# Minibinder mutations against ExsA

The site on the transcriptional regulator ExsA from Oceanivirga miroungae posed a mixed chemical problem. A binder had to satisfy the backbone hydrogen bonds of a strand edge, cover nonpolar side chains on the neighboring helices, and accommodate the charged residues around them. All structures and binding effects described here were predicted, not measured.

Target sequence: MPKKNGLELSKELKEIDKDIMIGVISGYDYFDYMREAIKIGVDDYILKPTTKNDILEMTKRLIDKAEIIKKNKKIEKITVEASKSSDKEQMDNILEENVFKKEFNLTYFAEKLHLSPGYLSILFKKEYGIPFQDYVLKKRMEKAALLLLSTDKKNYIISSEIGFESVYYFNIKFKKFFNLTPKEYKKGKK

Starting binder, 63 residues: SEEEIDREFERVAELFRTIAPDLLKEHGYELVEVRRSPYGLSVLLEDKDGESVILVIVVIEEN

Folding the sequences together gives this model.
């Protein structure tokens, strides 16, 4: 059956945000299915029929993994701050902090880096492989998709949280990027 | 069947709303939201530092 299944969904979610904890409850006990789940990065896989305790134990394991990831990110952040970062590391840090702010644009980024906007534009494309505006759009659209799938926030709330001043423009860009409206994306492909 | 998948999701969602909050709190998490989505069940948690953790439970039906 060439339908999108839970493993394909899991792959898409992990590509959007590797820190989402994914647990799979499945009637499939074939070794190959579990190996595919591991390749995708599914965090736990349990077989039906499940008891209440099976589900609670899975939840505990997912939480424990989330804590490990959080701890590792804290250690990684301290290491980067302790060393003088390269230009790319400095750019990464500013992007991570600012990419979802409405006022974030090339000029703002250039000011933070003490660069001219024209120079930054060239440097950015060299270091990241795509133009600055395309990168920002990509990050914002990926965050929007995450929020659509993981919350019940309305589109205009999502658009504001990811840095769009207009929900109308957000909807146009979202559809162009994903070939689905935000509503269709939340409900899945048909 | 789709009924079996829906029933399993409702069972898991009820567990998170009733019993799991005590388990989550013991590990330093507050349960913020449990939502059914087209793809699975989304569980939004918040740790003691205000950081969000998202769990997604996916059910795969055997044909």
């Amino acid at each position: 059956m060439p339908k999108k299944n839970g493993l394909e969904l899991s792959k898409e979610l992990k590509e959007i945000d590797k820190d989402i904890m994914i647990g799979v409850i499945s009637g499939y006990d074939y070794f190959d299915y579990m190996r595919e789940a591991i390749k995708i990065g599914v965090d736990d896989y349990i077989l039906k029929p499940t008891t209440k305790n099976d589900i609670l134990e899975m939840t505990k394991r997912l939480i424990d993994k989330a804590e490990i990831i959080k701890k590792n990110k804290k250690i990684e952040k301290i290491t980067v701050e302790a060393s003088k970062s390269s230009d790319k590391e400095q750019m990464d840090n500013i992007l991570e902090e600012n990419v979802f702010k409405k006022e974030f644009n090339l000029t703002y980024f250039a000011e933070k880096l003490h660069l001219s906007p024209g120079y930054l534009s060239i440097l950015f494309k060299k270091e990241y492989g795509i133009p600055f505006q395309d990168y920002v759009l990509k990050k914002r659209m990926e965050k929007a998709a995450l929020l659509l799938l993981s919350t019940d926030k309305k589109n205009y709330i999502i658009s504001s949280e990811i840095g769009f001043e207009s929900v109308y423009y957000f909807n146009i860009k979202f559809k162009k990027f994903f070939n689905l409206t935000p509503k269709e994306y939340k409900k899945g492909k048909k | 069947s789709e009924e079996e998948i829906d029933r399993e999701f409702e069972r898991v969602a009820e567990l998170f709303r009733t019993i799991a909050p005590d388990l989550l709190k013991e590990h330093g998490y507050e349960l913020v939201e449990v939502r059914r989505s087209p793809y699975g069940l989304s569980v939004l948690l918040e740790d003691k530092d205000g950081e969000s953790v998202i769990l997604v439970i996916v059910v795969i039906e055997e044909n």

The binder's third strand paired with target residues Met21 to Gly27, while its helix lay along target Lys52 to Ile63. A script chose the mutations, and each trial was compared with the parent, the best design up to that point. Residues belong to the binder unless assigned to the target.

## Tyr39His

Tyr39, in a loop, grazed target Leu9. In the modelled complex, Tyr39His was an affinity-neutral change. Histidine lay against target Lys4 and hydrogen-bonded to its backbone, and Asp49 gained a salt bridge to target Lys74, but Ile60 left target Gly6. These shifts may have canceled out. The parent was kept.

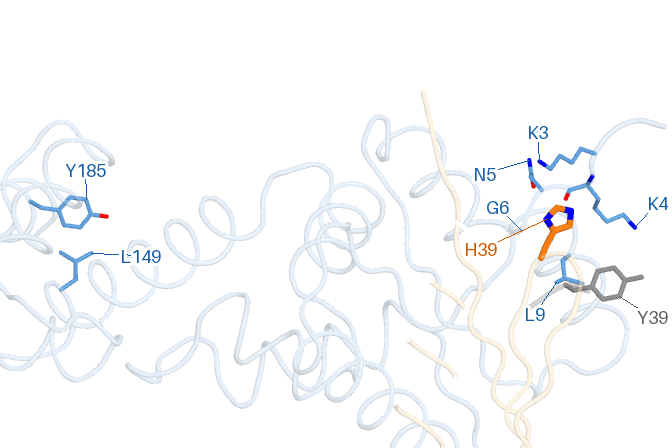
Tyr39His near target Lys4 and Leu9, with the old side chain gray, the new one orange and target residues blue. These views use one predicted model apiece and draw its polar contacts as dashes; a bond that most other predictions lack is treated as absent in the text.

## Arg11Gln+Ser37Thr

Arg11, on the helix, hydrogen-bonded to target Thr50, including its backbone; Ser37, on the first strand, had no stable partner. With both mutations in the parent, predicted binding was essentially unchanged. Gln11 lost those bonds, Thr37 brushed target Leu149, and Asn63 lost its backbone bond to target Tyr28. The arginine's bonds therefore seemed dispensable. Neither mutation was retained.

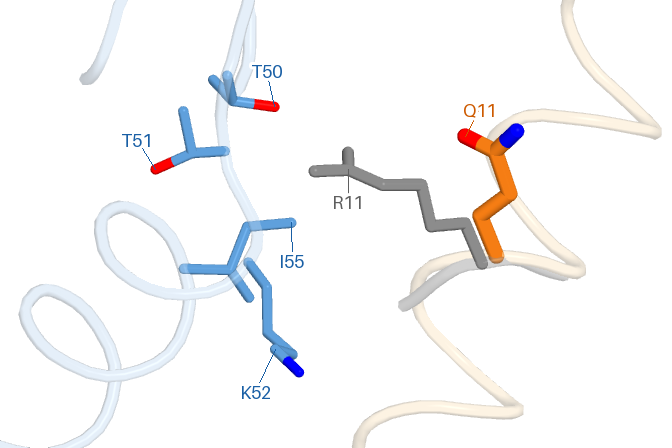
Arg11Gln beside target Thr50, Thr51, Lys52 and Ile55.

## Tyr39Met

This trial returned to Tyr39 and its glancing contact with target Leu9. Tyr39Met left the predicted interaction alone. The flexible, nonpolar methionine settled against that leucine, apparently offering no advantage over the ring, and the parent stood.

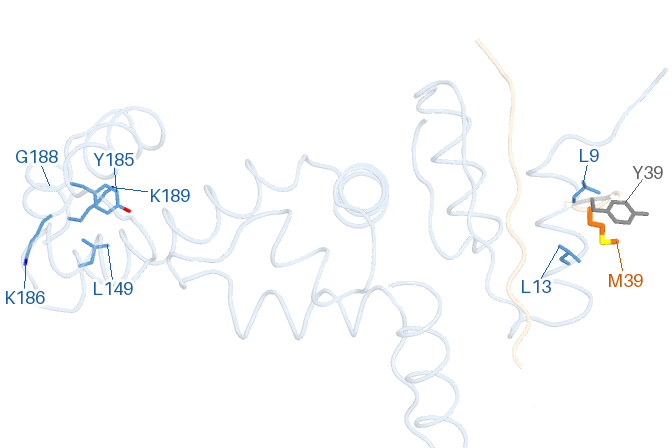
Tyr39Met with target Leu9, Leu13, Leu149 and Tyr185.

## Glu8Gln

Glu8, on the helix, made light contact with target Ile25, Lys48 and Thr50. Glu8Gln was expected to weaken binding and was dropped. Glutamine hydrogen-bonded to target Lys48, but Arg11 lost its bond to the target Thr50 backbone, and Val56 and Ile60 slipped off target Ile20 and Gly6, respectively. Removing a negative charge near the lysine may have cost more than the neutral hydrogen bond returned.

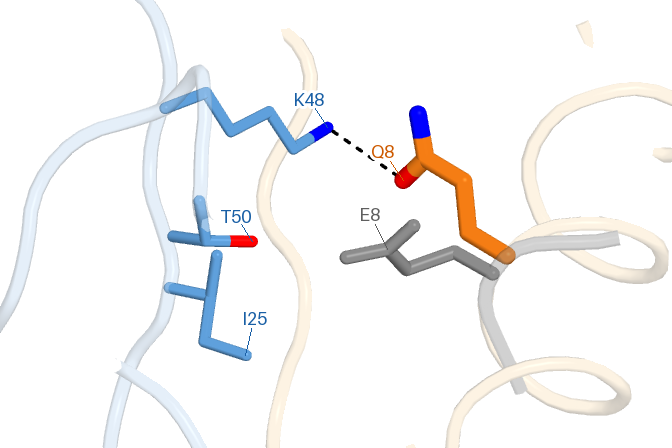
Glu8Gln among target Ile25, Lys48 and Thr50.

## Val56Pro

Val56, in the pairing strand, rested against target Leu13 and Ile20 and formed backbone hydrogen bonds with target Met21 and Gly23. The computed verdict on Val56Pro was a loss. Proline kept the nonpolar contacts and added target Ile22, but both it and Ile54 lacked the backbone bond to target Met21, and the helix contacts shifted. Proline has no amide hydrogen to donate, so it probably frayed the strand pairing. Valine stayed.

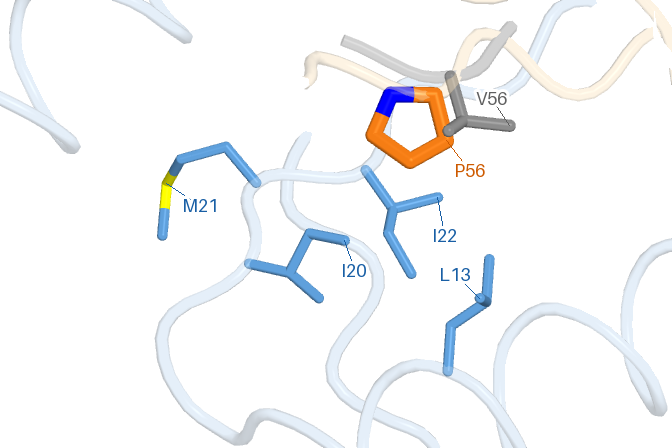
Val56Pro facing target Leu13, Ile20, Met21 and Ile22.

## Ser42Val

Ser42, on the second strand, had no lasting contact with the target. Ser42Val was predicted to enhance affinity and became the parent. Valine made no lasting contact either, although Tyr39 now reached target Leu13. Direct contacts did not explain the gain; a β-branched residue suits a strand and may have steadied the binder's sheet.

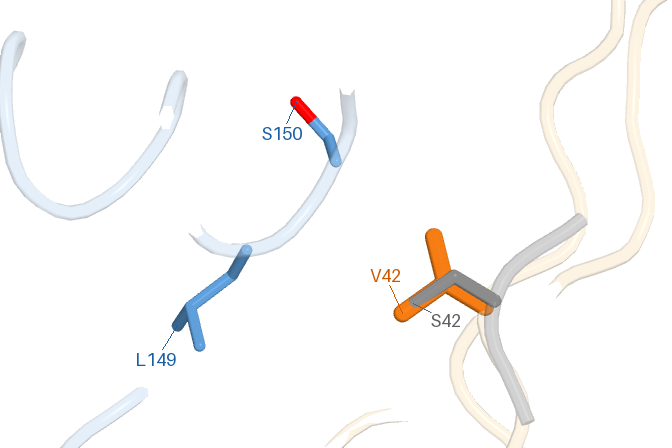
Ser42Val near target Leu149 and Ser150.

## Glu62Asp

Glu62, in the tail, leaned on target Tyr28. Introducing Glu62Asp left modelled binding about where it was. The shorter aspartate met target Gly27 instead. Ile60 traded its backbone bond with target Gly27 for one with target Lys48, Glu61 lost its salt bridge to that lysine, and Ile54 reached target Leu146 and Ser150. The tail seemed able to rearrange at little cost. The mutation was set aside.

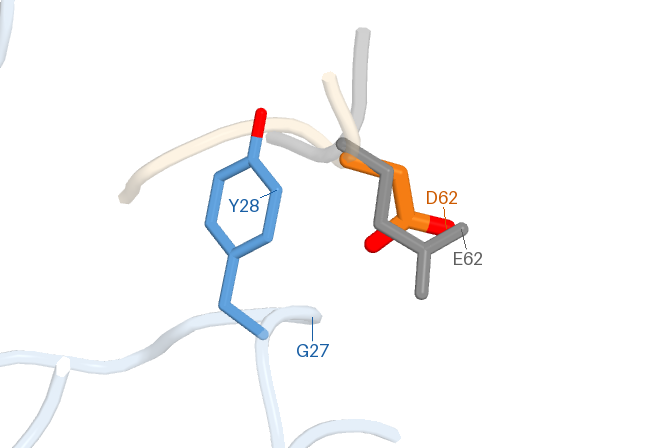
Glu62Asp alongside target Gly27 and Tyr28.

## His27Met+Ser52Gln

His27, late in the helix, touched target Ile63; Ser52, on the third strand, had no consistent partner. Together, the mutations strengthened the predicted interaction, and both were carried forward. Met27 spanned target Lys60 and Ile63, while Gln52 remained unengaged. Leu15, Leu45 and Val53 gained target Leu56, Ile63 and Ala66, respectively, whereas Ile19 lost target Leu56 and Leu24 lost target Ile63. Methionine plausibly suited this largely nonpolar surface, but neither mutation was tested alone.

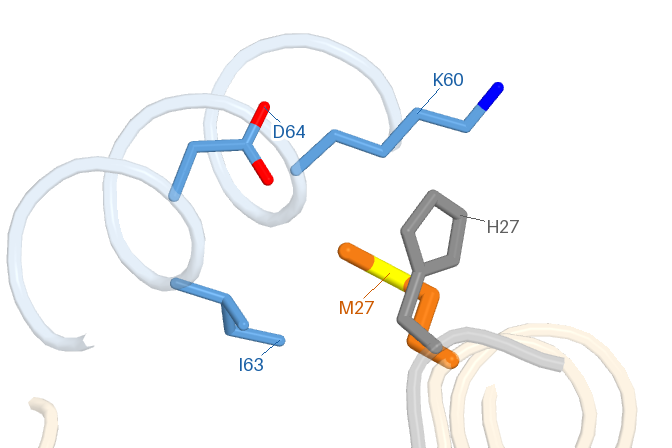
His27Met next to target Lys60, Ile63 and Asp64.

## Pro38Lys+Tyr39His

In the loop, Pro38 skimmed target Leu9, and Tyr39 covered target Leu9 and Leu13. The pair was expected to leave binding as it was. His39 kept both leucine contacts and Lys38 reached target Gly188, suggesting that a smaller ring sufficed here. The parent was unchanged.

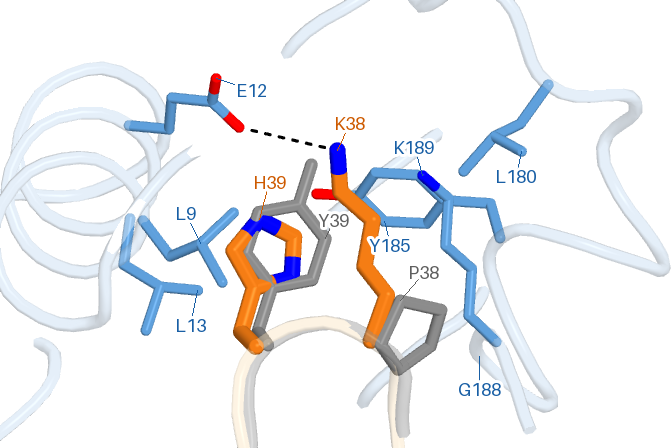
Pro38Lys+Tyr39His near target Leu9, Leu13 and Gly188, with the old binder superimposed on the new pose.

## Arg11Phe+Ile60Leu

Arg11 hydrogen-bonded to target Thr50. Ile60, on the third strand, nestled among target Gly6, Leu7, Val24, Ser26, Tyr28 and Tyr33, with backbone bonds to target Ile25 and Gly27. The predicted verdict was neutral, and the pair was not adopted. Phe11 gave up the hydrogen bonds and only brushed target Lys52 and Ile55. Leu60 kept the same neighbors but lost the Gly27 bond, while Glu62 gained a backbone bond to target Tyr28. The pocket appeared to accept either isomer.

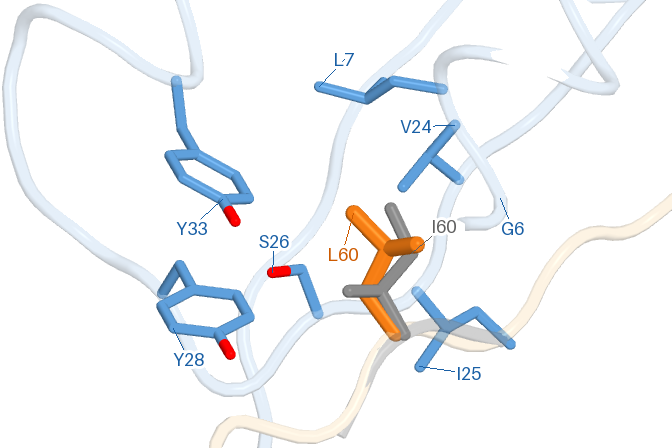
Ile60Leu surrounded by target Leu7, Val24, Ser26, Tyr28 and Tyr33.

## Tyr29Arg

Tyr29, just after the helix, lay against target Ile63 and Glu67 and hydrogen-bonded to the glutamate. In the model, Tyr29Arg was an affinity-reducing change. Arginine still touched target Ile63 and formed a salt bridge with target Glu67, and Glu51 gained one with target Lys70. These probably exposed ion pairs seemed a poor exchange for the rigid ring's packing, and tyrosine was kept.

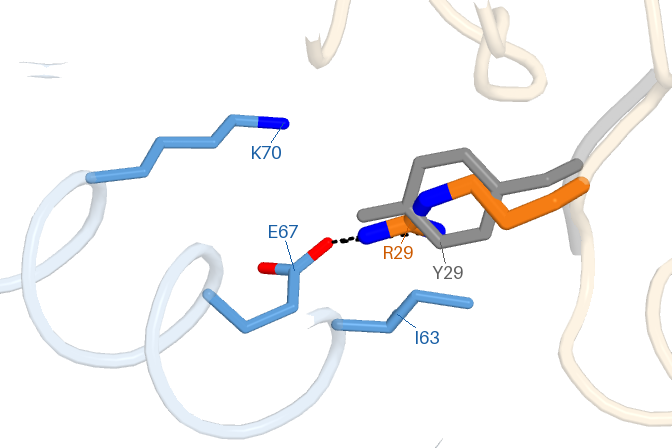
Tyr29Arg opposite target Ile63, Glu67 and Lys70.

## Ile19Val+Ile60Leu

Ile19, on the helix, contacted target Lys52, and Ile60 filled the pocket around target Leu7 and Val24. With both mutations introduced, computed binding hardly moved. Val19 left the lysine and grazed target Leu56. Leu60 exchanged target Tyr28 for Tyr45 and again lost the backbone bond to target Gly27. Both positions stayed aliphatic, which may explain the tolerance. The parent remained.

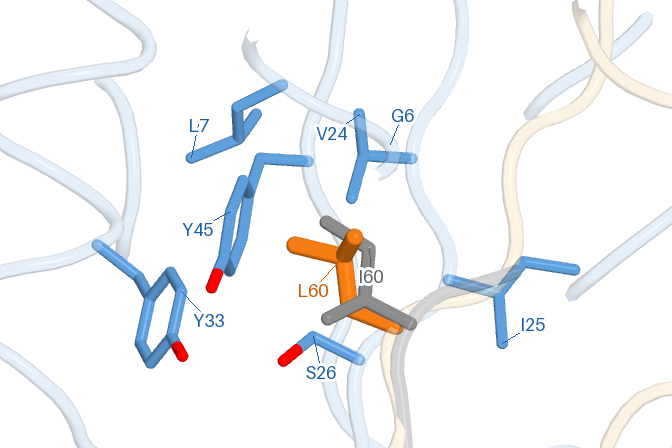
Ile60Leu with target Leu7, Val24, Tyr33 and Tyr45.

## Leu15Ile+Tyr39His

Leu15, midway along the helix, covered target Lys52, Ile55 and Leu56; Tyr39 covered target Leu9 and Leu13. This combination had little effect on the predicted interaction and was not kept. His39 preserved both contacts. Ile15 lost target Leu56, but Ile19 picked it up, so the patch apparently stayed covered.

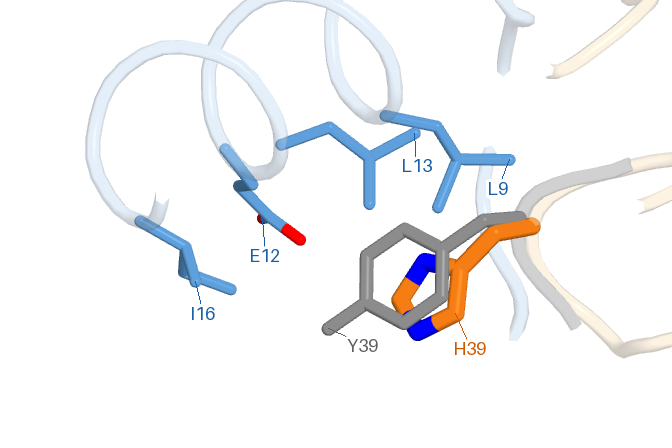
Tyr39His against target Leu9, Glu12, Leu13 and Ile16.

## Leu15Glu+Asn63Ser

Leu15 sat on target Lys52, Ile55 and Leu56, and the terminal Asn63 made a backbone hydrogen bond to target Tyr28. The pair was expected to weaken binding and was discarded. Ser63 kept its bond, but Glu15 touched only target Lys52, without a salt bridge. Ile19 reached target Leu56 and Leu55 reached target Leu62, while Val53 left target Ala66. A carboxylate facing a nonpolar patch was the likelier cause, though it was not isolated.

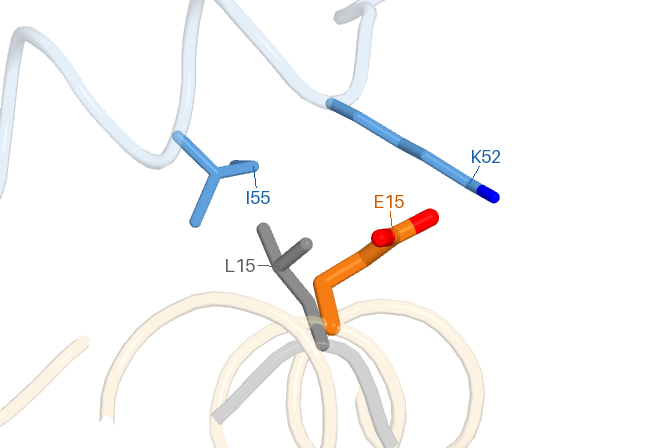
Leu15Glu near target Lys52 and Ile55, with the old binder superimposed on the new pose.

## Val12Ala+Leu15Ala

Val12 and Leu15, a helical turn apart, shared target Ile55, and Leu15 also met target Lys52 and Leu56. The computed verdict was a large loss. Ala12 still touched target Ile55, but Ala15 retained only target Lys52. Arg11 lost its bonds to target Thr50 and Val53 left target Ala66, despite new contacts from Glu8, Arg11 and Glu14. Shrinking both side chains probably left the nonpolar patch underfilled, though their separate shares were unknown. The parent was retained.

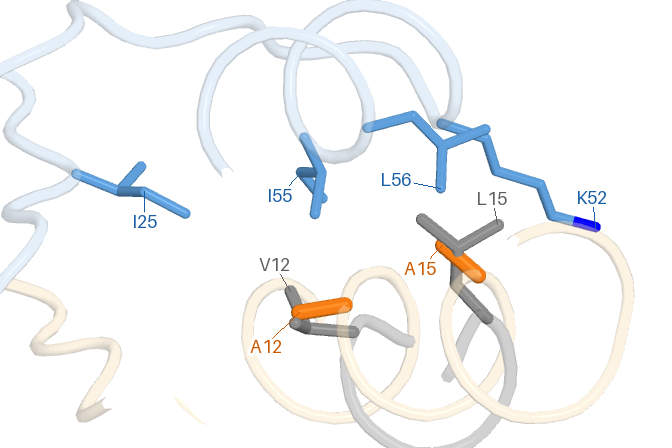
Val12Ala+Leu15Ala facing target Ile25, Lys52, Ile55 and Leu56.

## The resulting design

The best design carried His27Met+Ser42Val+Ser52Gln. It was predicted to bind far better than the start, with a confidently modelled interface.

Final sequence: SEEEIDREFERVAELFRTIAPDLLKEMGYELVEVRRSPYGLVVLLEDKDGEQVILVIVVIEEN

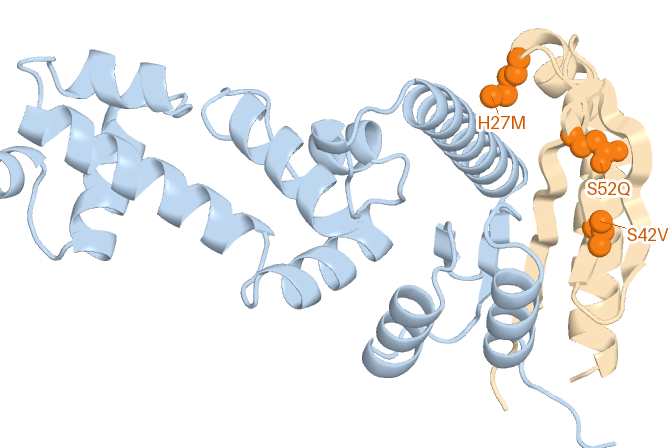
The final complex, with the target pale blue, the binder pale orange and side chains that differ from the start as orange spheres.

## What this target asks of a binder

The predictions favored an unbroken strand through Ile54, Val56, Val58 and Ile60, pairing with target Met21 to Gly27 and presenting aliphatic side chains. On the helix, they favored nonpolar bulk from Val12 and Leu15 over target Ile55 and Leu56, with leucine or isoleucine serving at position 15. Tyrosine at 29 suited target Ile63 and Glu67, and glutamate was preferred to glutamine at 8, near target Lys48. Valine at 42 helped, apparently indirectly, and Met27 and Gln52 were supported only as a pair.

Positions 11, 39 and 62 tolerated the substitutions tried. The predictions argued against proline in the pairing strand, against charged or undersized side chains on the helix's nonpolar patch, and against trading the Tyr29 ring for a salt bridge.